# Substitutions in a Three-Helix Minibinder against Prefoldin Subunit 2

## The target and the starting design

The target was prefoldin subunit 2 from Ascaridoidea, part of a chaperone that passes unfolded proteins to the chaperonin. Every structure and outcome below was computed, not measured, and experiments might show different binding effects.

Target sequence: MHLVGQVISSIMSNINKELNEQQEIVEHFQKLREQQQDIAAEITKVDDESREHRRVIDMLKKLPDNKKCYRLIGGTLVEYEVKDVLPTLSDNVKNLEVVMTKLNEQLVAKGKEVNDYKEKHNIRFINEKEVSEMRKDGVGETATTSAAK

The binder was a 93-residue minibinder made of three helices.

Starting sequence: SIAYIRAVFKSLREFAPTLARLLEAAARQRDGSLDARELRRRFREAHDGLEARLRELKREHGVDAPLDAPLDMARRFARTQFQAYIELKRILN

A model of the two together, with the target as the first chain:
């Protein structure tokens, strides 16, 4: 009785220790994936803003330089001439492009970080077919851990 | 989703007593006290129950496949412990 209780308690302790370690690894991987997703979402947002600016620029270029236009800025209607607004919008587009370049560099770096962590800890994605095959192999598999070479 | 991952590991911790009983039953099989067919049936039944629970969690959290790594890690851990224990008993005998 005492020896059996010690074996079961040791097995339980080892299982729980391994699960705690694996949970930390998987949660960190998920955190890295979420950071990657956040960068990708920011890229989409900046790209949308850039495209909107370009549409406005294209529209304004069709108007006379001294044509009056009105912009709603923070709830205040501000009067501009086309010739005065176009340089500002063009500068904004250039700034958005600089931001896009930096965000793309960050996305590449985070992607490498995600892949490096995945490889370091041998994290694999499995599907329903692989799960079914692992179940059958676990039951009918004669192979032991001898393939651990 | 962190919530999904935590729910999966909670279920795996709840499975740990069942795994410990299976490993103890494997020791009795090596001693001739339990039929090997019955041991495989118990392992399969327990594994199927865990899979069903994990699929339920996946559905509840709306998770689409790319992070089944917790399931794979838990299955490899359980299988590795079981096989190592059986192999150790064979060497000692």
């Amino acid at each position: 009785m005492h020896l059996v209780g010690q074996v079961i308690s040791s097995i339980m302790s080892n299982i729980n220790k391994e699960l705690n370690e694996q949970q930390e690894i998987v949660e960190h991987f998920q955190k890295l994936r979420e950071q990657q997703q956040d960068i990708a979402a920011e890229i989409t947002k900046v790209d949308d803003e850039s495209r909107e600016h370009r549409r406005v620029i294209d529209m304004l270029k069709k108007l006379p330089d001294n044509k009056k236009c009105y912009r709603l800025i923070g709830g205040t209607l501000v009067e501009y001439e086309v010739k005065d607004v176009l340089p500002t919008l063009s500068d904004n587009v250039k700034n958005l492009e600089v931001v896009m370049t930096k965000l793309n560099e960050q996305l590449v770096a985070k992607g490498k970080e995600v892949n490096d962590y995945k490889e370091k800890h041998n994290i694999r994605f499995i599907n329903e077919k692989e799960v079914s095959e692992m179940r059958k192999d676990g039951v009918g598999e004669t192979a032991t851990t001898s393939a651990a070479k | 989703s962190i919530a999904y991952i935590r729910a999966v590991f909670k279920s795996l911790r709840e499975f740990a007593p069942t795994l410990a009983r299976l490993l103890e039953a494997a020791a009795r099989q090596r001693d001739g006290s339990l039929d090997a067919r019955e041991l495989r049936r118990r392992f399969r039944e327990a594994h199927d129950g865990l899979e069903a629970r994990l699929r339920e969690l996946k559905r509840e959290h709306g998770v689409d496949a790319p992070l089944d790594a917790p399931l794979d890690m838990a299955r490899r851990f359980a299988r590795t412990q079981f096989q190592a224990y059986i192999e150790l008993k064979r060497i000692l005998n």

The starting design lay mainly against target helical residues between Ile8 and Gln30. Along binder helix 1, Ile2 and Ile5 packed near target Val26 and Gln30, Arg6 formed a salt bridge with target Glu27, and Phe9 sat among target Leu19, Gln22, Gln23 and Val26. Arg13 packed on target Leu19 and hydrogen-bonded to Asn20 and Gln23. Further along, Ala16, Pro17 and Ala20 met target Met12, while Leu23 and Glu24 reached Ile11 and Ile8. Helix 3 added Met73 against target Gln22 and Val26, Phe77 against Ile15, and contacts with the target loop at Phe125 and Ile126. Helix 2 contributed only at target Arg135, where binder Asp48 made a salt bridge but binder Arg44 brought a like charge close.

## F9K + Q83N

F9K + Q83N is worth a look, because it was predicted to impair binding to the target severely. The parent was kept. In the parent, Phe9 packed on target Leu19, Gln22, Gln23 and Val26, while Gln83 made only marginal contact with Ala143 and Thr144. With both substitutions, the model could no longer place the binder reliably, so no new contacts can be read. A charged lysine probably suits the greasy surface of Leu19 and Val26 poorly, though the pair was not separated.

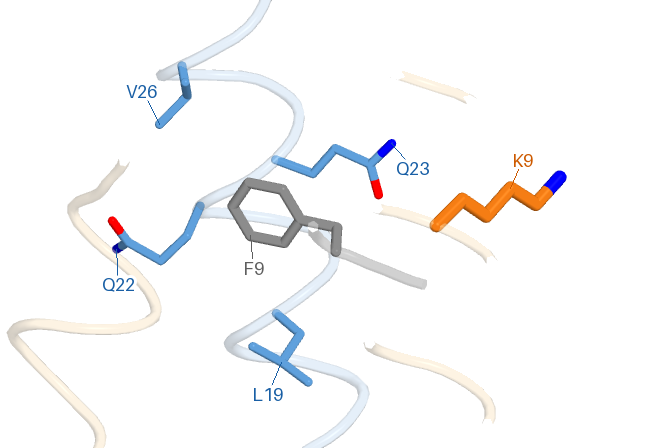
F9K laid onto the earlier design's pose, with the old side chain gray, the new one orange and target Leu19, Gln22, Gln23 and Val26 blue. In every panel, a dashed line is a polar contact in that particular model; some don't hold up in repeat predictions, and the text doesn't count them.

## F9Q + R55N

Scored: F9Q + R55N. Verdict: a large predicted loss, and the parent stayed in place. Arg55, on helix 2, had no steady contact with the target, whereas Phe9 held the same four-residue patch as before. Again the variant gave no dependable pose. Glutamine is uncharged but still polar and lacks an aromatic ring, which may be why it could not stand in for phenylalanine. R55N was not tested apart from it.

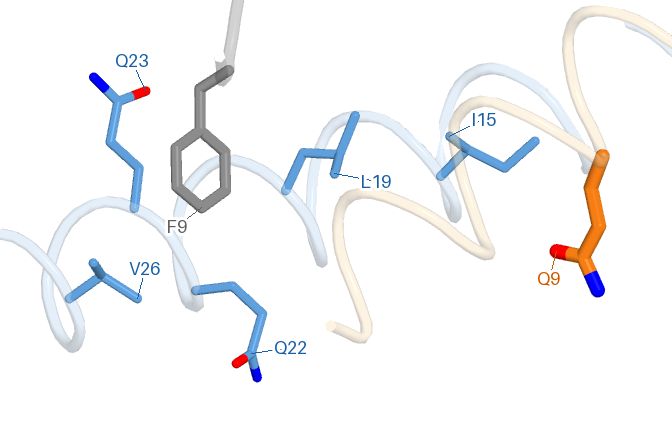
F9Q laid onto the earlier design's pose, with target Ile15, Leu19, Gln22, Gln23 and Val26.

## R13I + D72N

Shown here is the binder carrying R13I + D72N, which was predicted to underperform the parent. It was not carried forward. Arg13 had packed on target Leu19 and hydrogen-bonded to Asn20 and Gln23; Ile13 kept only the Leu19 contact. On helix 3, Asn72 packed on target Ile126 just as Asp72 had. The binder shifted, with Ile2 gaining Lys31 while Ala16 and Pro17 left Met12 and Leu23 left Ile11. Isoleucine cannot hydrogen-bond through its side chain, a likely part of the loss, although the two substitutions came together.

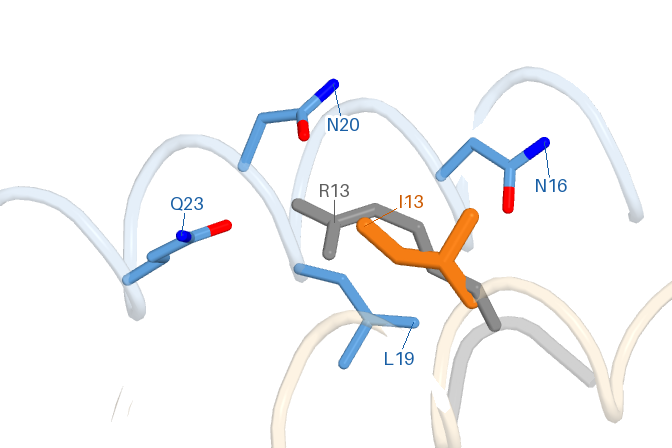
R13I, with target Asn16, Leu19, Asn20 and Gln23.

## D68I

D68I is worth a look, because it was not predicted to move binding to the target noticeably. The parent therefore remained. Asp68, near the start of helix 3, had made only slight contact with target Phe125; Ile68 packed on both Ile123 and Phe125. The pose moved as well: Leu19 gained Met12 and Leu23 gained Ile8, but Ala16 and Pro17 lost Met12. The extra hydrophobic contact was perhaps offset by those losses.

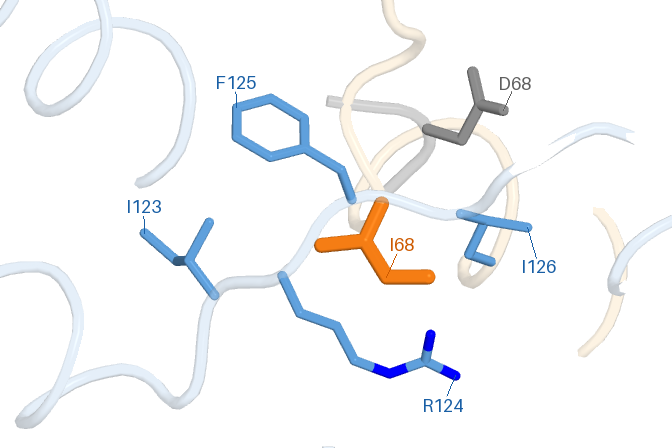
D68I, with the old binder laid onto the new pose and target Ile123, Arg124, Phe125 and Ile126 drawn.

## R13Q

Scored: R13Q. Verdict: a predicted loss, leaving the parent unchanged. This round altered position 13 alone. Gln13 kept a hydrogen bond to target Asn20 but lost the one to Gln23 and the packing on Leu19, and Ala16 came away from Met12 as the pose shifted. Glutamine is polar but shorter than arginine and uncharged, so it probably could not cover the same group of residues.

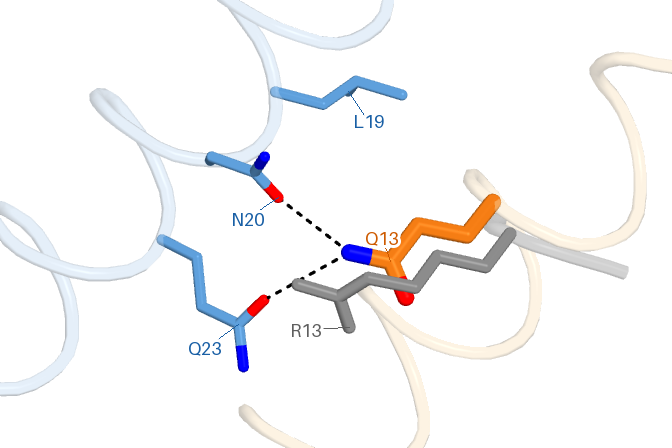
R13Q, with the old binder laid onto the new pose and target Leu19, Asn20 and Gln23 drawn.

## R6L + F9Y

Shown here is the binder carrying R6L + F9Y, which was predicted to fall far short of the parent. Neither substitution was retained. Arg6 had formed a salt bridge with target Glu27, and Phe9 had packed on Leu19, Gln22, Gln23 and Val26. The variant had no trustworthy pose. Leucine cannot pair with a glutamate's charge, and tyrosine adds a polar hydroxyl to the ring; either change could have contributed, and this round cannot divide the blame.

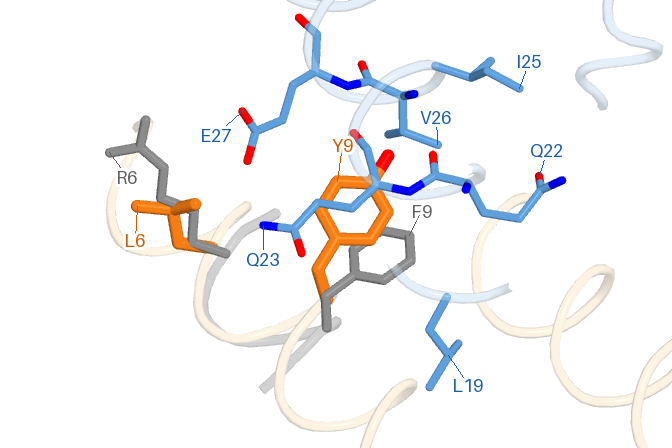
R6L and F9Y laid onto the earlier design's pose, with target Leu19, Gln22, Gln23, Ile25, Val26 and Glu27.

## F9P

F9P is worth a look, because it was predicted to impair binding to the target badly. The parent stood. Here position 9 changed alone, so the effect belongs to it. Phe9's packing on target Leu19, Gln22, Gln23 and Val26 was replaced by no reliable placement at all. Proline is much smaller and has no aromatic ring, and it also fits poorly within a helix, so lost packing and a disturbed helix are both plausible causes.

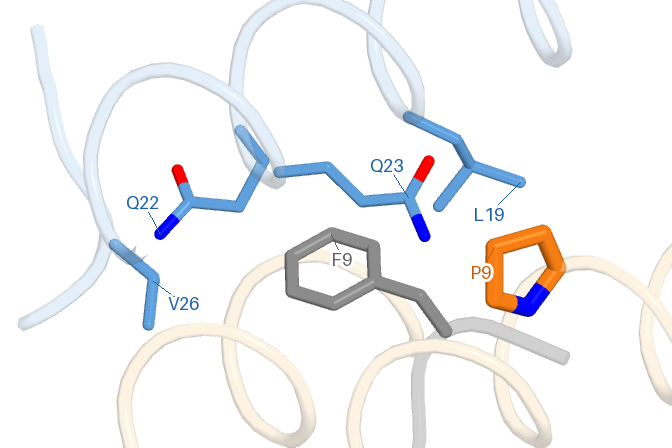
F9P, with target Leu19, Gln22, Gln23 and Val26.

## R75H + Q81H

Scored: R75H + Q81H. Verdict: a predicted gain, and this double variant became the new parent. Both positions lie on helix 3. His75 gave up the contact Arg75 had made with target Val131, while His81 packed on Ile15, where Gln81 had touched nothing steadily. The pose shifted: Leu19 gained Met12, Leu23 gained Ile8 and Phe77 gained Gln22, as Ala16 and Pro17 lost Met12. The aromatic ring of His81 may have helped by packing on Ile15, but the two histidines were never tested separately.

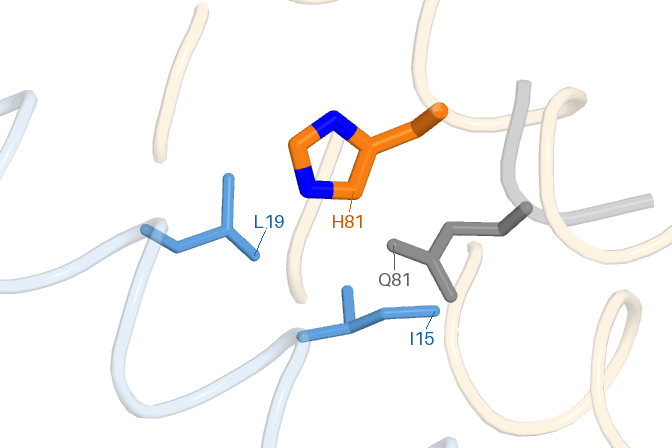
Q81H, with the old binder laid onto the new pose and target Ile15 and Leu19 drawn.

## R76W + F77R

Shown here is the binder carrying R76W + F77R, which was predicted to match the parent. The double-histidine design remained the parent. Trp76 packed on target Ile126, as Arg76 had. Phe77 had packed on Glu18, Leu19 and Gln22; Arg77 instead hydrogen-bonded to Gln22. The pose shifted too. A polar contact may have made up for the lost packing, though the pairing hides each substitution's own effect.

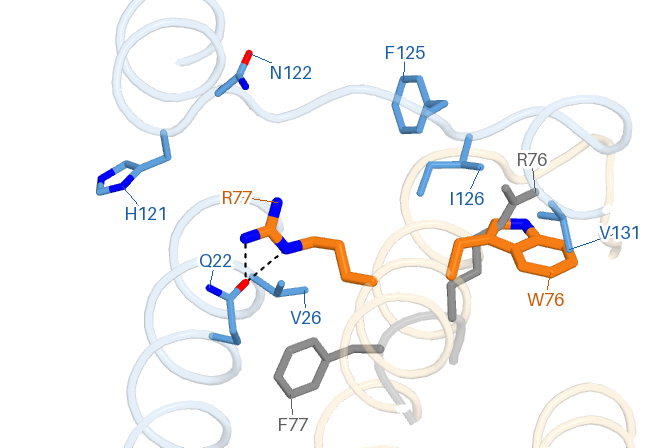
R76W and F77R, with target Gln22, Val26, His121, Asn122, Phe125, Ile126 and Val131.

## L23W + F77L

L23W + F77L is worth a look, because it was not predicted to move binding to the target appreciably. The parent was left as it was. Leu23 had packed on target Ile8, and Trp23 found no steady contact. Leu77 packed on Ile15 rather than on Glu18, Leu19 and Gln22. After a shift, Phe9 gained Phe125, and Ala16 and Pro17 gained Met12, while Leu19 lost Met12. These gains perhaps balanced the losses.

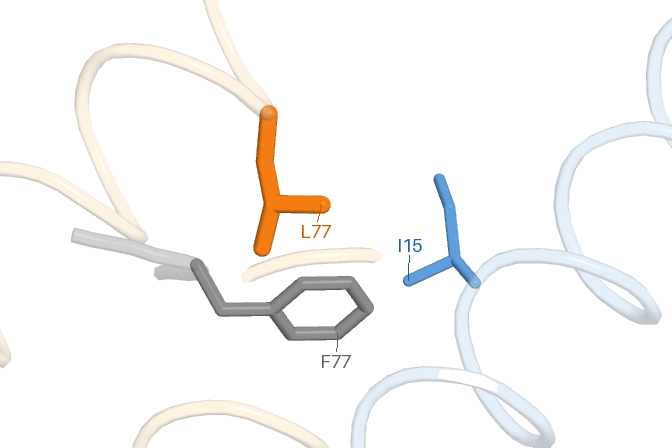
F77L, with the old binder laid onto the new pose and target Ile15 drawn.

## F9I + R76I

Scored: F9I + R76I. Verdict: a large predicted loss, so the parent carried on. Phe9 had packed on target Leu19, Gln22, Gln23 and Val26, and Arg76 on Ile126. Neither isoleucine could be placed with confidence. Isoleucine is hydrophobic but smaller than phenylalanine and not aromatic, which suggests that greasiness alone may not satisfy position 9. R76I could also have played a part.

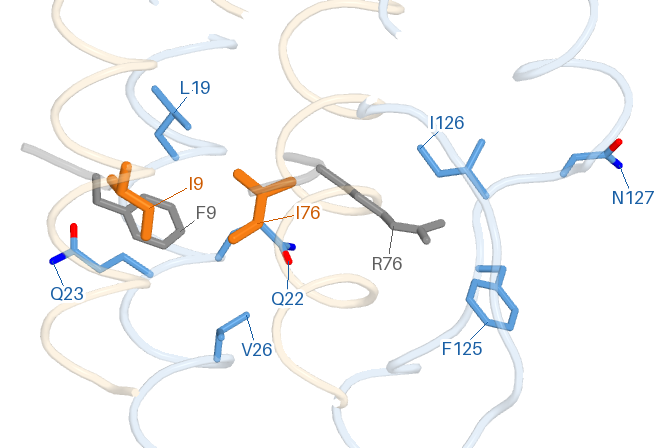
F9I and R76I, with target Leu19, Gln22, Gln23, Val26, Phe125, Ile126 and Asn127.

## R79I

Shown here is the binder carrying R79I, which was predicted to perform on a par with the parent. It was not adopted. Arg79, on helix 3, had no steady target contact; Ile79 packed on Val131 and Met134 as the pose shifted. Hydrophobic contact was gained, yet the contacts do not explain why it brought no predicted benefit.

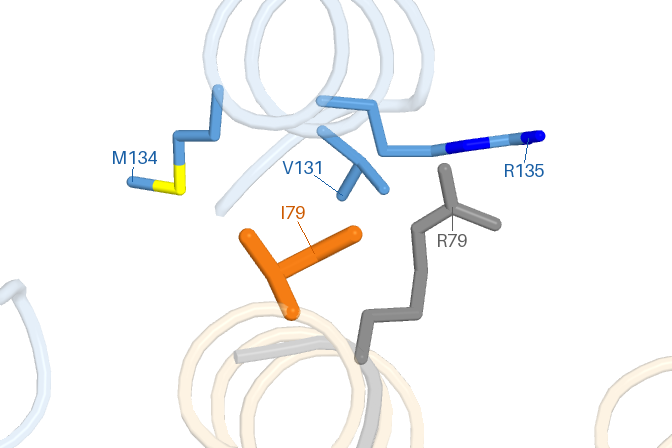
R79I, with the old binder laid onto the new pose and target Val131, Met134 and Arg135 drawn.

## R13Y + R79A

R13Y + R79A is worth a look, because it was predicted to impair binding to the target heavily. The parent held its place. Arg13 had hydrogen-bonded to target Asn20 and Gln23. Tyr13 packed on Leu19 and its side chain hydrogen-bonded to the backbone of Asn20, but Gln23 was lost. Ala79 made only glancing contact with Met134, and Glu24 left Ile8. Tyrosine lacks arginine's positive charge and did not recover the bond to Gln23, a possible reason for the loss, with R79A's share unknown.

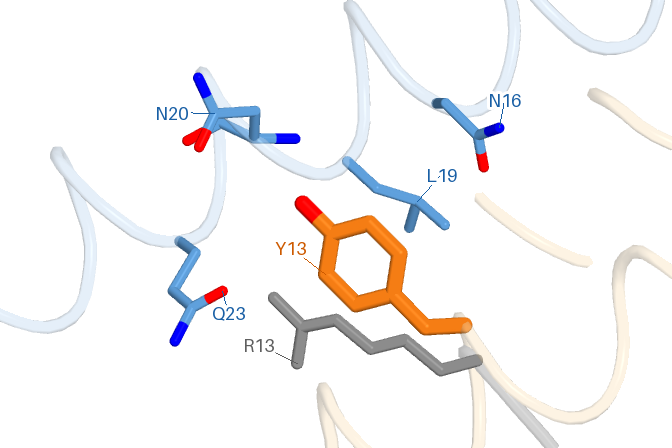
R13Y, with target Asn16, Leu19, Asn20 and Gln23.

## F77Y

Scored: F77Y. Verdict: neutral by prediction, with no change of parent. Phe77 had packed on target Glu18, Leu19 and Gln22; Tyr77 packed on Ile15 and Leu19 after a shift in pose. Tyrosine keeps the aromatic ring, which probably let it preserve useful packing here.

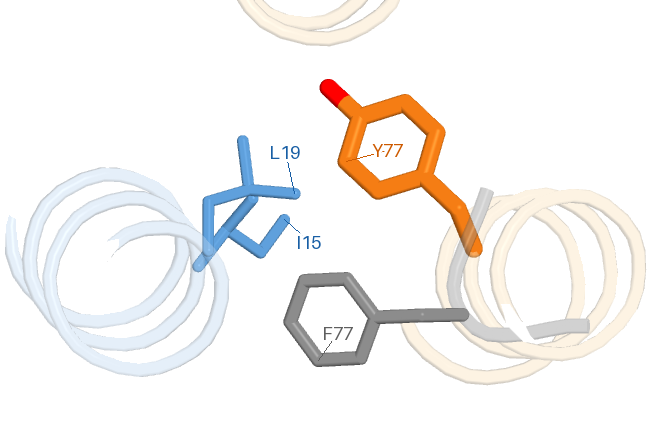
F77Y, with the old binder laid onto the new pose and target Ile15 and Leu19 drawn.

## L23G

Shown here is the binder carrying L23G, which was predicted to underperform the parent. The parent was retained. Leu23 had packed on target Ile8, and Gly23 made no steady contact. Nearby, Glu24 also lost Ile8 and Ala20 lost Met12. Leu19 moved from Met12 to Ile15, Ala16 gained Ile15 and Pro17 gained Met12. Glycine has no side chain to pack, but Trp23 had also lost Ile8 without a predicted cost, so the neighboring losses probably mattered too.

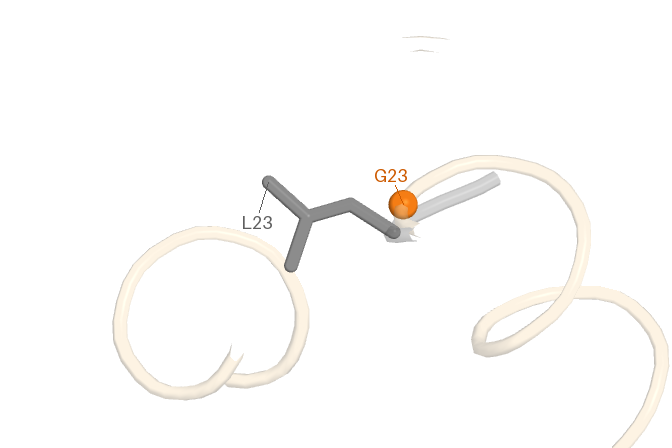
L23G, with the old binder laid onto the new pose and no target residue close enough to be drawn.

## P17Q

P17Q is worth a look, because it was predicted to improve binding to the target. It joined the two histidines in a new parent. Pro17, on helix 1, had no steady contact, and Gln17 only grazed target Met12. The larger changes lay elsewhere: Ala16 packed on Met12, Met73 on Glu18, and Arg76 formed a salt bridge with Glu18, while Leu19 lost Met12 and Phe77 lost Gln22. The new pairing of opposite charges may account for some of the gain; Gln17's own contact explains little.

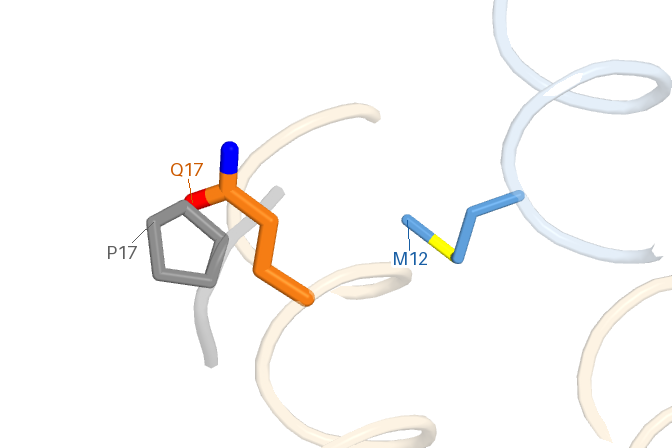
P17Q, with target Met12.

## H81F + I86V

Scored: H81F + I86V. Verdict: neutral by prediction, and the parent was kept. His81 had packed on target Ile11; Phe81 packed on Ile11, Met12 and Ile15, and Ala16 gained Ile15. Neither Ile86 nor Val86 touched the target steadily. The added hydrophobic packing did not translate into a predicted gain, and the contacts do not show why.

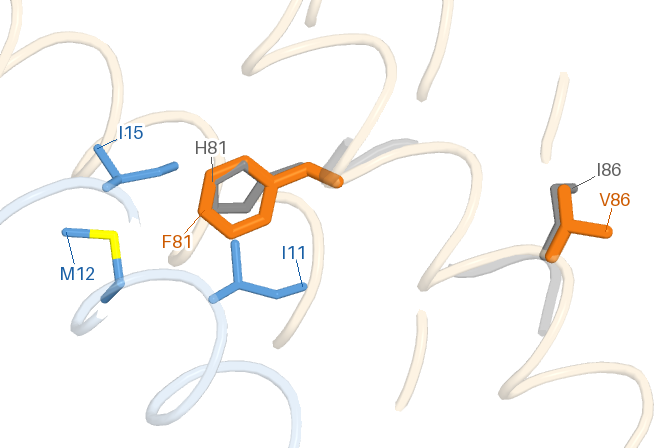
H81F and I86V, with target Ile11, Met12 and Ile15.

## The final design

The best design overall carried R75H, Q81H and P17Q, and was predicted to bind far better than the starting design.

Final sequence: SIAYIRAVFKSLREFAQTLARLLEAAARQRDGSLDARELRRRFREAHDGLEARLRELKREHGVDAPLDAPLDMAHRFARTHFQAYIELKRILN

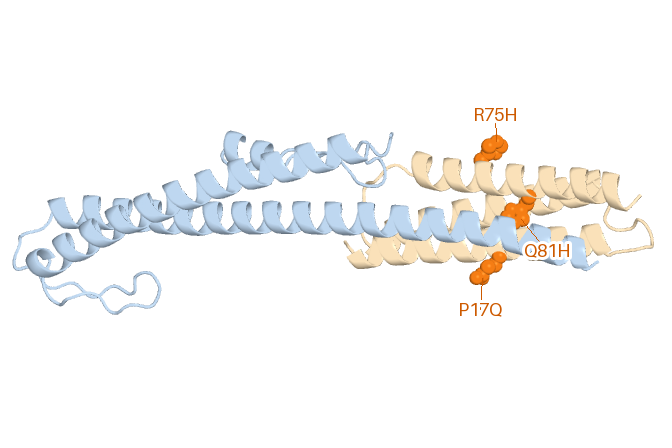
The whole final complex, with the target pale blue, the binder pale orange and the side chains that differ from the start as orange spheres.

## What this target wants from a binder

The predictions favor a helix 1 that keeps phenylalanine at position 9, against target Leu19, Gln22, Gln23 and Val26. Lysine, glutamine, tyrosine, isoleucine and proline all came with large predicted losses, though only proline was tested alone. Position 13 favors arginine, which can reach both Asn20 and Gln23. Glutamine alone was predicted to be worse, and isoleucine and tyrosine fared badly in pairs; all three lost the bond to Gln23.

Position 23 favors a real side chain over glycine, though its exact shape is less certain. Position 77 looks tolerant: tyrosine alone was neutral, as were leucine and arginine in pairs. At position 81, an aromatic side chain against Ile11 and nearby residues seems suitable, but histidine's benefit was never separated from that of R75H, and phenylalanine added nothing further in its own pair.

Target Glu18 and Glu27 invite positive charge, met in the final model by Arg76 and Arg6. Removing Arg6 was tried only alongside a change at Phe9, so its importance remains an inference. Glutamine is favored over proline at position 17, probably through the shifted pose more than its own contact. Extra hydrophobic contacts at the edge, as with D68I and R79I, brought no predicted gain. The predictions therefore favor protecting Phe9 and Arg13 before adding new surface contacts.